Changing a nanobody against DksA

The surface this nanobody covers is helical, a mix of charged, polar and hydrophobic side chains. It belongs to DksA, an RNA polymerase-binding transcription factor from Micrococcaceae. Every structure and binding outcome here is a computer prediction, with nothing measured.

The target sequence is: MSDALDVGSTAATADKGMYRQLLEEKIAEARLQIDRLTADIHEATLAAHDIPADDEHDPEGSTLTLERAREVALLDGTEKSLAELLEAEDRLEKGTYGTCENCGREIPRERLEVRPEARFCVQCASARRR

The starting nanobody is: DVQLQASGGGSVQAGGSLRLSCVASQNISNAALVGWYRQVPGSQRERVALIAGESPLYAGSVEGRFTISRDNAKNSIYLQMNNLKPEDSAVYYCRALSRSDYWGQGTQVTVSS

Modelled complex:
Amino acid sequence: MSDALDVGSTAATADKGMYRQLLEEKIAEARLQIDRLTADIHEATLAAHDIPADDEHDPEGSTLTLERAREVALLDGTEKSLAELLEAEDRLEKGTYGTCENCGREIPRERLEVRPEARFCVQCASARRR
Amino acid sequence: DVQLQASGGGSVQAGGSLRLSCVASQNISNAALVGWYRQVPGSQRERVALIAGESPLYAGSVEGRFTISRDNAKNSIYLQMNNLKPEDSAVYYCRALSRSDYWGQGTQVTVSS
């Protein structure tokens, strides 16, 4: 008992439950958003087919065309976000969560509380965007 | 780790049908999302069909012609492709988003006019 569970591991162990819950909440939100977006895109597609005879679509600006394109773009972003969240959950289970994949330093707790899917510290993330 | 093996591609005349299969090396019943994507050389990969919620989603260009399904007992994902057109020619990739983002190796579909 004198080496008290390896203090460095203790901090990571104490936070693991919090990060798992946060990731699970965000995963559930992303899954719900995908479900809503897929239903909305499907309904918009059906509506376009149900009004064929009286609507000579102007190629310059159908509102339905723009709405579907926006919803498809949101779906693409949500799919990517979900993939990042699931990969973070996998890192948490494997014990590699919270280490910057570029510099090897710990990613600060406050960054992970906002962006639990983060793979890089703020400095390395900024450098990679340049 | 999960490996996805896609198969069922081939050459077919326009109007024909093909059924793509994708078999996972491990259980994927808990996957958050499964789907089929396609890519023509030089273009970005595009979503063809997706299952993530109760209703499957299809690209507008394949709506009514393609059907995605999954068989969790066989760890498999399928794409039934009917009334195929030359513009459907592409490499088709299956995807399962589970503990990680897994992709199949691709299967070629070629539709001749």

Numbering is sequential along each chain and follows no antibody scheme.

Does L33G/S55G hurt or help, given that binder L33 in CDR1 rests against target E79 and binder S55 in CDR2 grazes target T38? It is predicted to hurt badly, so the starting sequence remains the working design. No reliable pose emerges. Two glycines may remove packing and loosen the loops, but their effects cannot be separated.

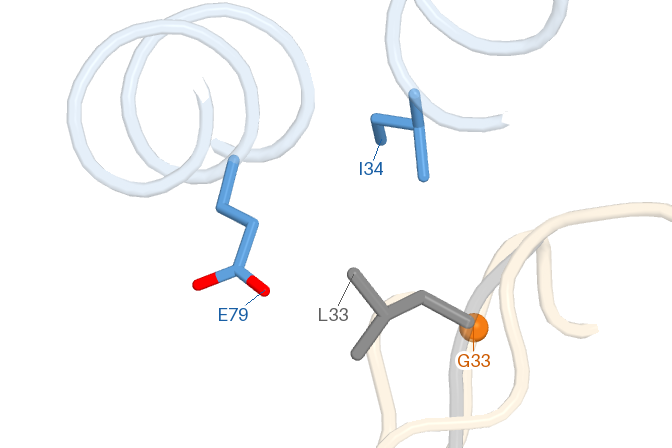
L33G is shown near target I34 and E79, with the old side chain gray, the new residue orange and the target blue. Here and below, any dashes link polar atoms that lie close in one sampled model; the text goes by what most predictions agree on, which may be fewer bonds.

What happens with A52G/S100G, where binder A52 in CDR2 brushes target I34 and binder S100 in CDR3 brushes target E87? Predicted binding goes up, and both changes enter the working design. The glycines make the same faint contacts, which leaves the gain unexplained.

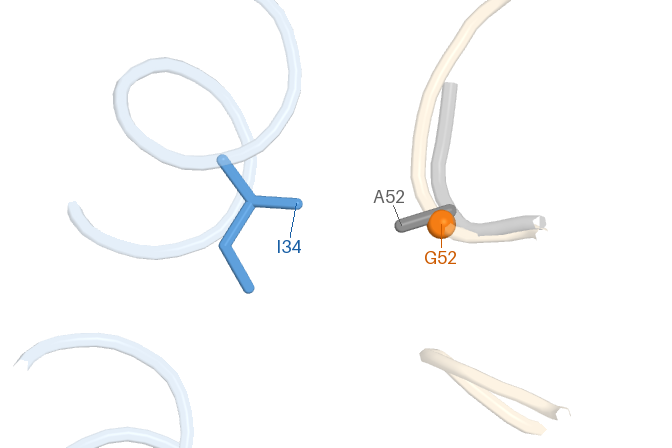
A52G is shown near target I34.

How is binding affected by G53I/L57P in CDR2, where G53 just reaches target D35 and L57 lies against target T38 and I41? Hardly at all in the prediction, and neither change is kept. The isoleucine skims target R31 and the proline holds no lasting contact. Binder A32 now meets target L86, perhaps offsetting that loss.

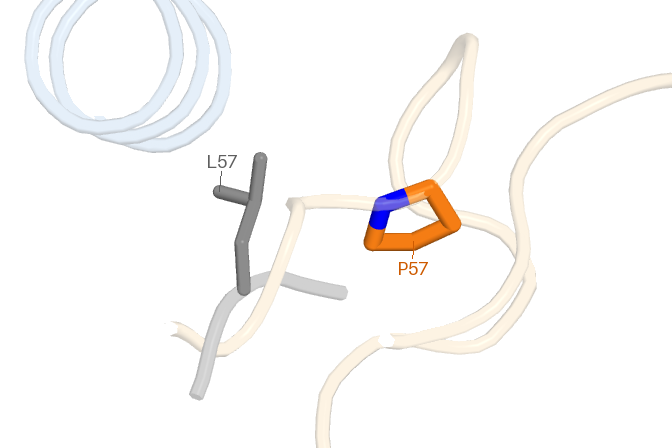
L57P is shown with the old binder laid onto the new pose and no target residue close enough to draw.

Does L33F/G53A outperform the working design, in which binder L33 sits against target E79 and binder G53 grazes target D35? No, it is predicted to underperform and is dropped. The phenylalanine covers target I34 and E79, and the alanine presses on target D35. More contact need not help, possibly because nonpolar groups keep water from these acids without offering a polar partner.

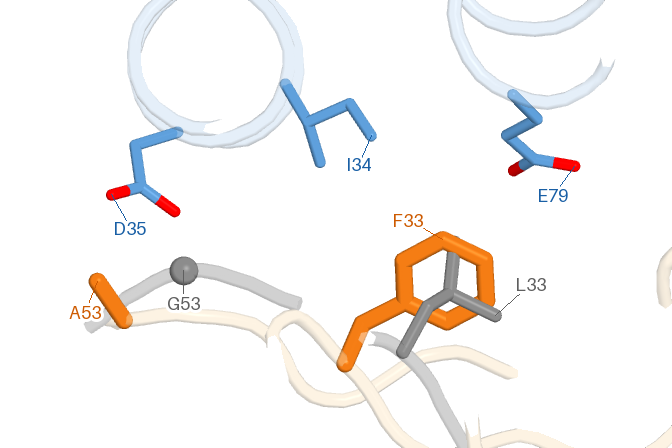
L33F/G53A is shown with target I34, D35 and E79.

Would you expect A32W/D101Y to strengthen, weaken or preserve binding? Binder A32 in CDR1 contacted target R31 in the starting model, while binder D101 in CDR3 rests on target A83, near the like charge of target E87. The pair greatly weakens predicted binding and is discarded. The nanobody cannot be placed reliably, perhaps because one or both large rings fail to fit.

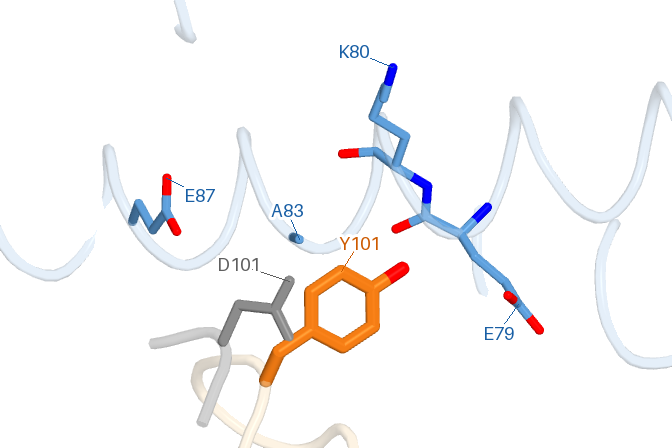
D101Y is shown with target E79, K80, A83 and E87.

Does G53S/S98L damage binding, when binder G53 lightly touches target D35 and binder S98 in CDR3 lightly touches target L86? It doesn't: modelled binding is stable, and the working design stands. The new serine hydrogen-bonds to target D35, while the leucine still only skims target L86. An exposed hydrogen bond may be worth little more than the bonds to water it replaces.

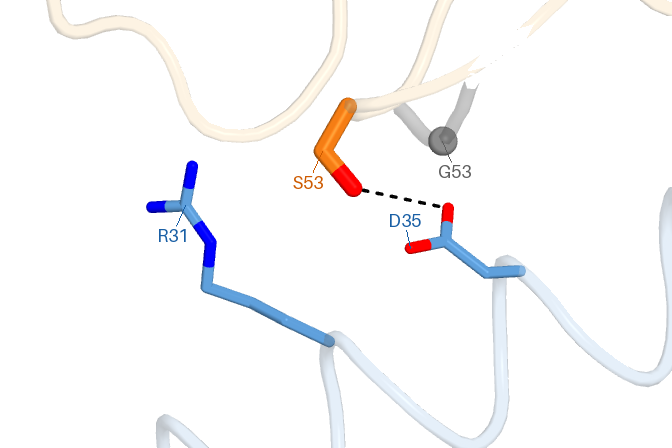
G53S is shown with target R31 and D35.

Does G53R/L97N help or hurt, with binder G53 at the edge of target D35 and binder L97 in CDR3 nestled against target L82, A83 and L86? It hurts greatly in the prediction and is rejected. There is no dependable pose to inspect. Polar asparagine probably suits that hydrophobic patch poorly, though the arginine may share the blame.

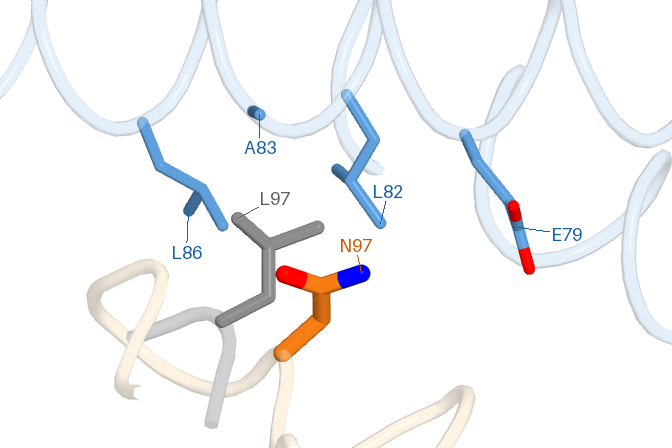
L97N is shown with target E79, L82, A83 and L86.

What becomes of binding with P56S/D101N? Binder P56 in CDR2 has no regular partner, and binder D101 lies on target A83 beside the acidic target E87. Binding is predicted to rise, and both changes are carried forward. The serine brushes target T38 and H42. The asparagine packs against target A83 and E87 and hydrogen-bonds to the latter, plausibly turning repulsion into attraction, although the pair is never separated. Elsewhere, binder S55 settles on target T38, and the backbones of binder G53 and L97 bond to target D35 and R31 respectively.

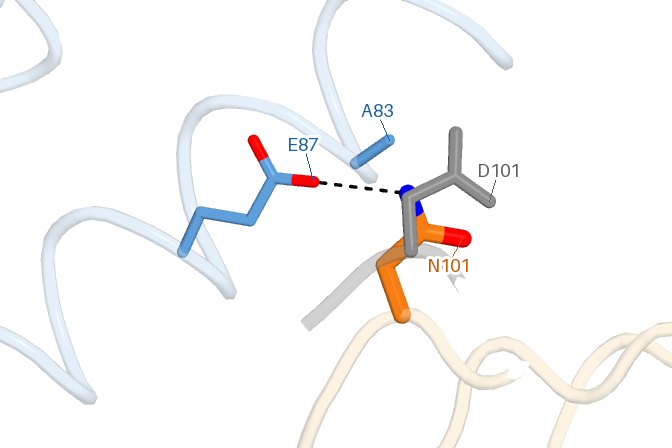
D101N is shown with target A83 and E87.

How does S98I affect binding, now that the backbone of binder S98 hydrogen-bonds to target R31? Negatively, by this prediction, so serine stays. The isoleucine loses that bond and merely grazes target L86. Despite new contacts elsewhere, the bonds from binder L97 to target R31 and binder Y37 to target E79 also vanish, suggesting that the branched side chain shifts CDR3 and the pose with it.

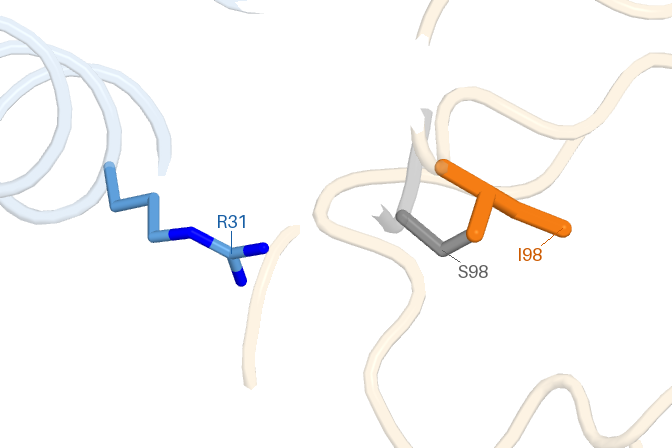
S98I is shown with target R31.

Does L33G alone beat the working design, whose L33 now leans on target I34? No, predicted binding falls far short, and leucine is retained. Glycine makes no consistent contact. Target R31 leaves the backbones of binder L97 and S98 for binder N30 and A32, so the leucine may help position the loops.

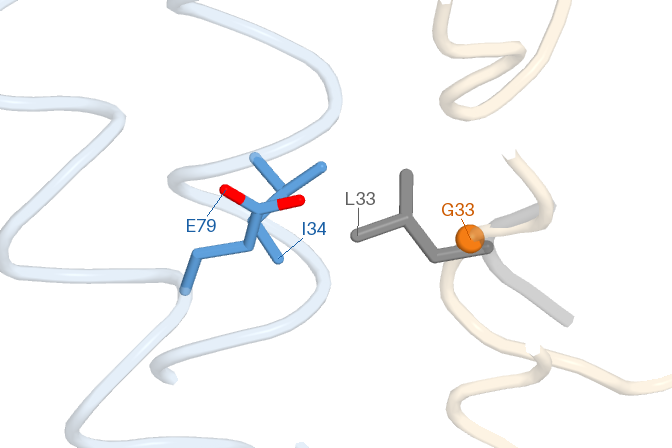
L33G is shown with target I34 and E79.

What is your estimate for L50I/L97Y: stronger, weaker or unchanged? Binder L50 in CDR2 meets target L75, and binder L97 covers target L82, A83 and L86 while its backbone bonds to target R31. The computed answer is much weaker, and the pair is dropped. The isoleucine only skims target T38, L75 and E79. The tyrosine keeps the backbone bond and both target leucines, loses target A83, and packs against and hydrogen-bonds to target E79. A poorer hydrophobic fit at either position may outweigh that new bond.

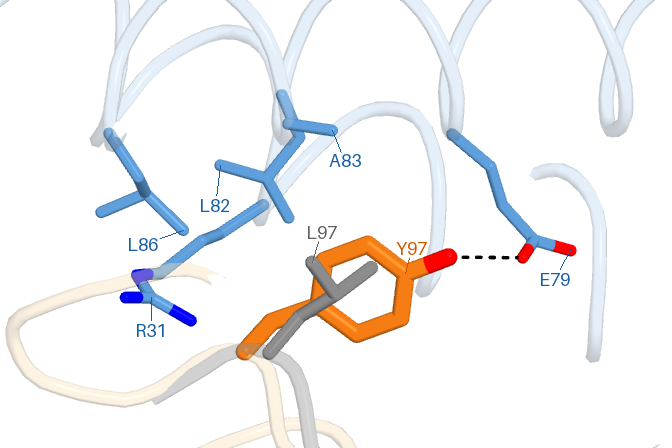
L97Y is shown with target R31, E79, L82, A83 and L86.

Is L33G/Y58V damaging, with binder L33 against target I34 and binder Y58 in CDR2 lacking a steady partner? It isn't: predicted binding holds about level, and the working design stays. Neither new residue keeps a target contact, and target R31 again moves from CDR3 toward CDR1. The contacts do not explain why glycine is tolerated this time.

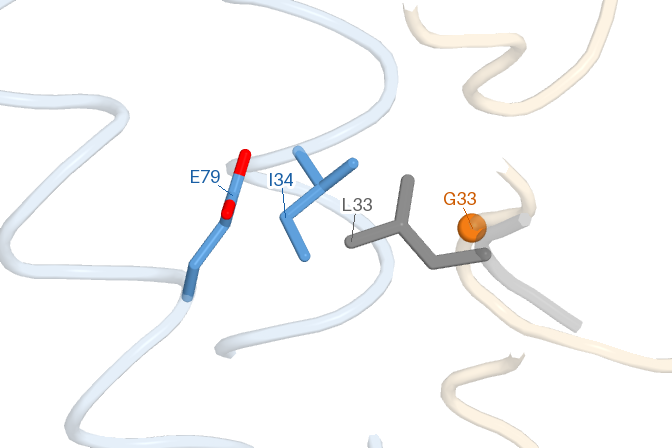
L33G is shown beside target I34 and E79.

Does Y58V by itself hurt or help, replacing a tyrosine with no lasting hold on the target? Neither, according to the prediction, and it is not adopted. Valine finds no partner either. Its apparent rescue of L33G suggests that the effects of changes need not add up.

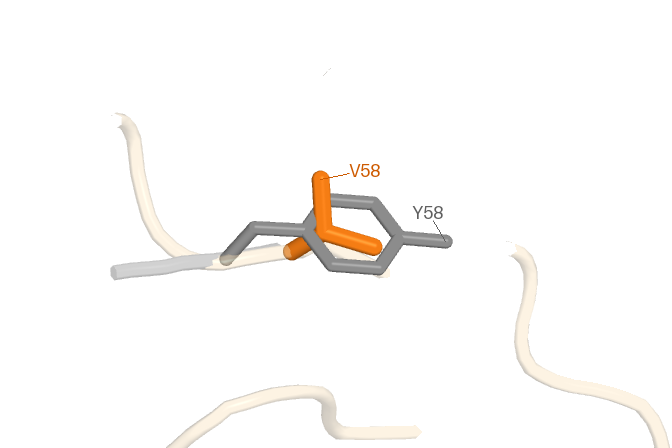
Y58V is shown with no target residue close enough to draw.

What happens when L57V shortens the binder side chain lying on target T38 and I41? Modelled binding goes up, and valine joins the working design. It keeps both contacts, and the backbone of binder G52 gains a hydrogen bond to target T38. The shorter side chain probably lets CDR2 settle closer to the helix.

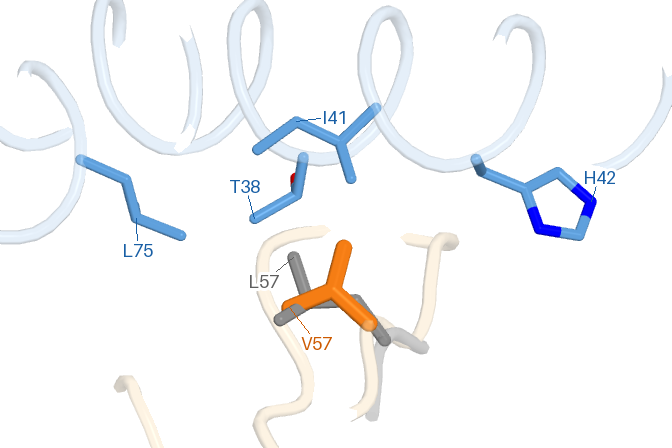
L57V is shown with target T38, I41, H42 and L75.

How is binding affected by G53L/V57L, where the backbone of binder G53 bonds to target D35 and binder V57 rests on target T38 and I41? Very negatively in the prediction, so neither is kept. Binder L53 retains the bond and presses on target D35, while binder L57 holds only target I41. The backbone bonds from binder G52 and L97 disappear, as does binder L50's contact with target L75. Undoing the valine likely explains part of the loss, and a leucine against an acid may add to it.

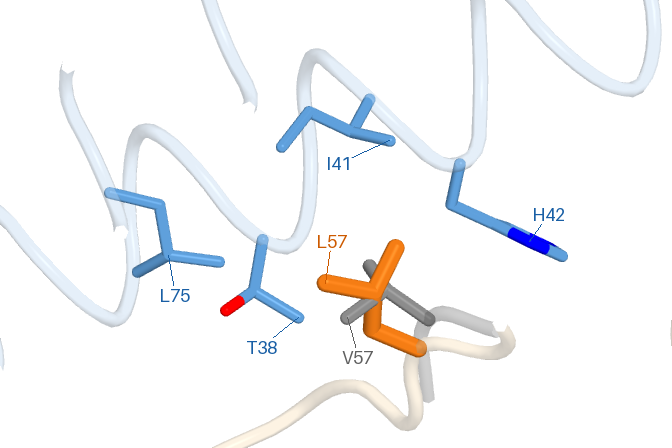
V57L is shown with target T38, I41, H42 and L75.

Does L50G/S98N outdo the working design, whose L50 meets target L75 and whose S98 backbone bonds to target R31? No, it is predicted to be on par and is set aside. The glycine loses contact, and the asparagine only brushes target R31 and L86. New contacts from binder N30 and A32 to target R31, and from binder L33 to target E79, may compensate.

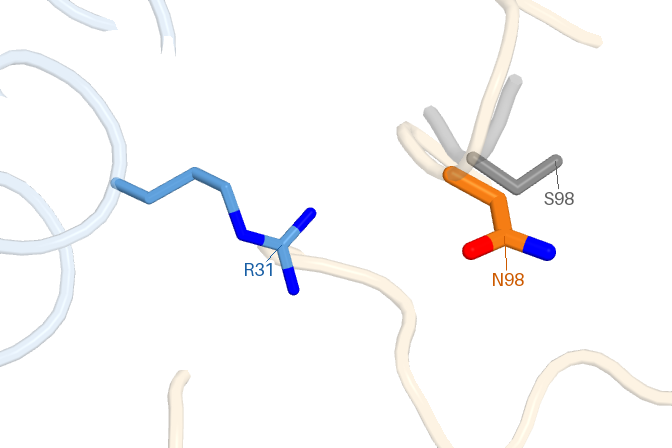
S98N is shown with target R31.

Would L50T/V57W strengthen, weaken or preserve binding, given binder L50 on target L75 and binder V57 on target T38 and I41? It sharply weakens predicted binding and is rejected. No trustworthy pose results. Tryptophan may be too large where valine does better than leucine, though the threonine could contribute.

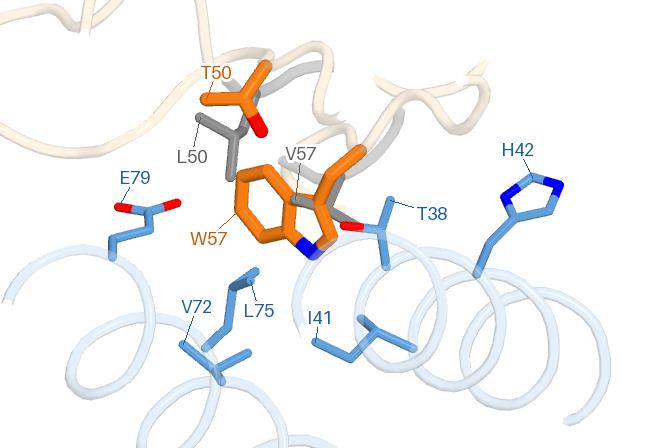
L50T/V57W is shown with target T38, I41, H42, V72, L75 and E79.

The best design carries A52G/P56S/L57V/S100G/D101N. It has a confidently modelled interface and is predicted to bind far better than the start.

Its sequence is: DVQLQASGGGSVQAGGSLRLSCVASQNISNAALVGWYRQVPGSQRERVALIGGESSVYAGSVEGRFTISRDNAKNSIYLQMNNLKPEDSAVYYCRALSRGNYWGQGTQVTVSS

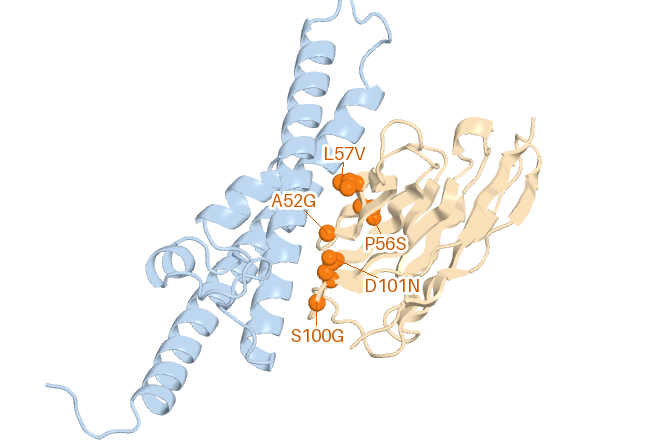
The final complex is shown with the target pale blue, the binder pale orange and the side chains that differ from the start as orange spheres.

The predictions favor a binder with moderately sized aliphatic side chains on the target's hydrophobic patches: L97 on target L82, A83 and L86, V57 on target T38 and I41, L33 on target I34, and L50 on target L75. The last two can give way to glycine in particular combinations, though with no gain.

The target's acids take polar partners. Binder R47 forms salt bridges with target D76 and E79, and binder Y37 and R95 also engage target E79, although no trial tests these three. Beside target E87, the favored design has a neutral amide at binder position 101 in place of an acid.

The predictions also favor small residues at binder positions 52, 53 and 98, whose backbones bond to target T38, D35 and R31 respectively. They argue against isoleucine at 98, a lone change to glycine at 33 and, on the evidence of paired changes only, asparagine at 97 or aromatic rings at 32, 33, 57, 97 and 101.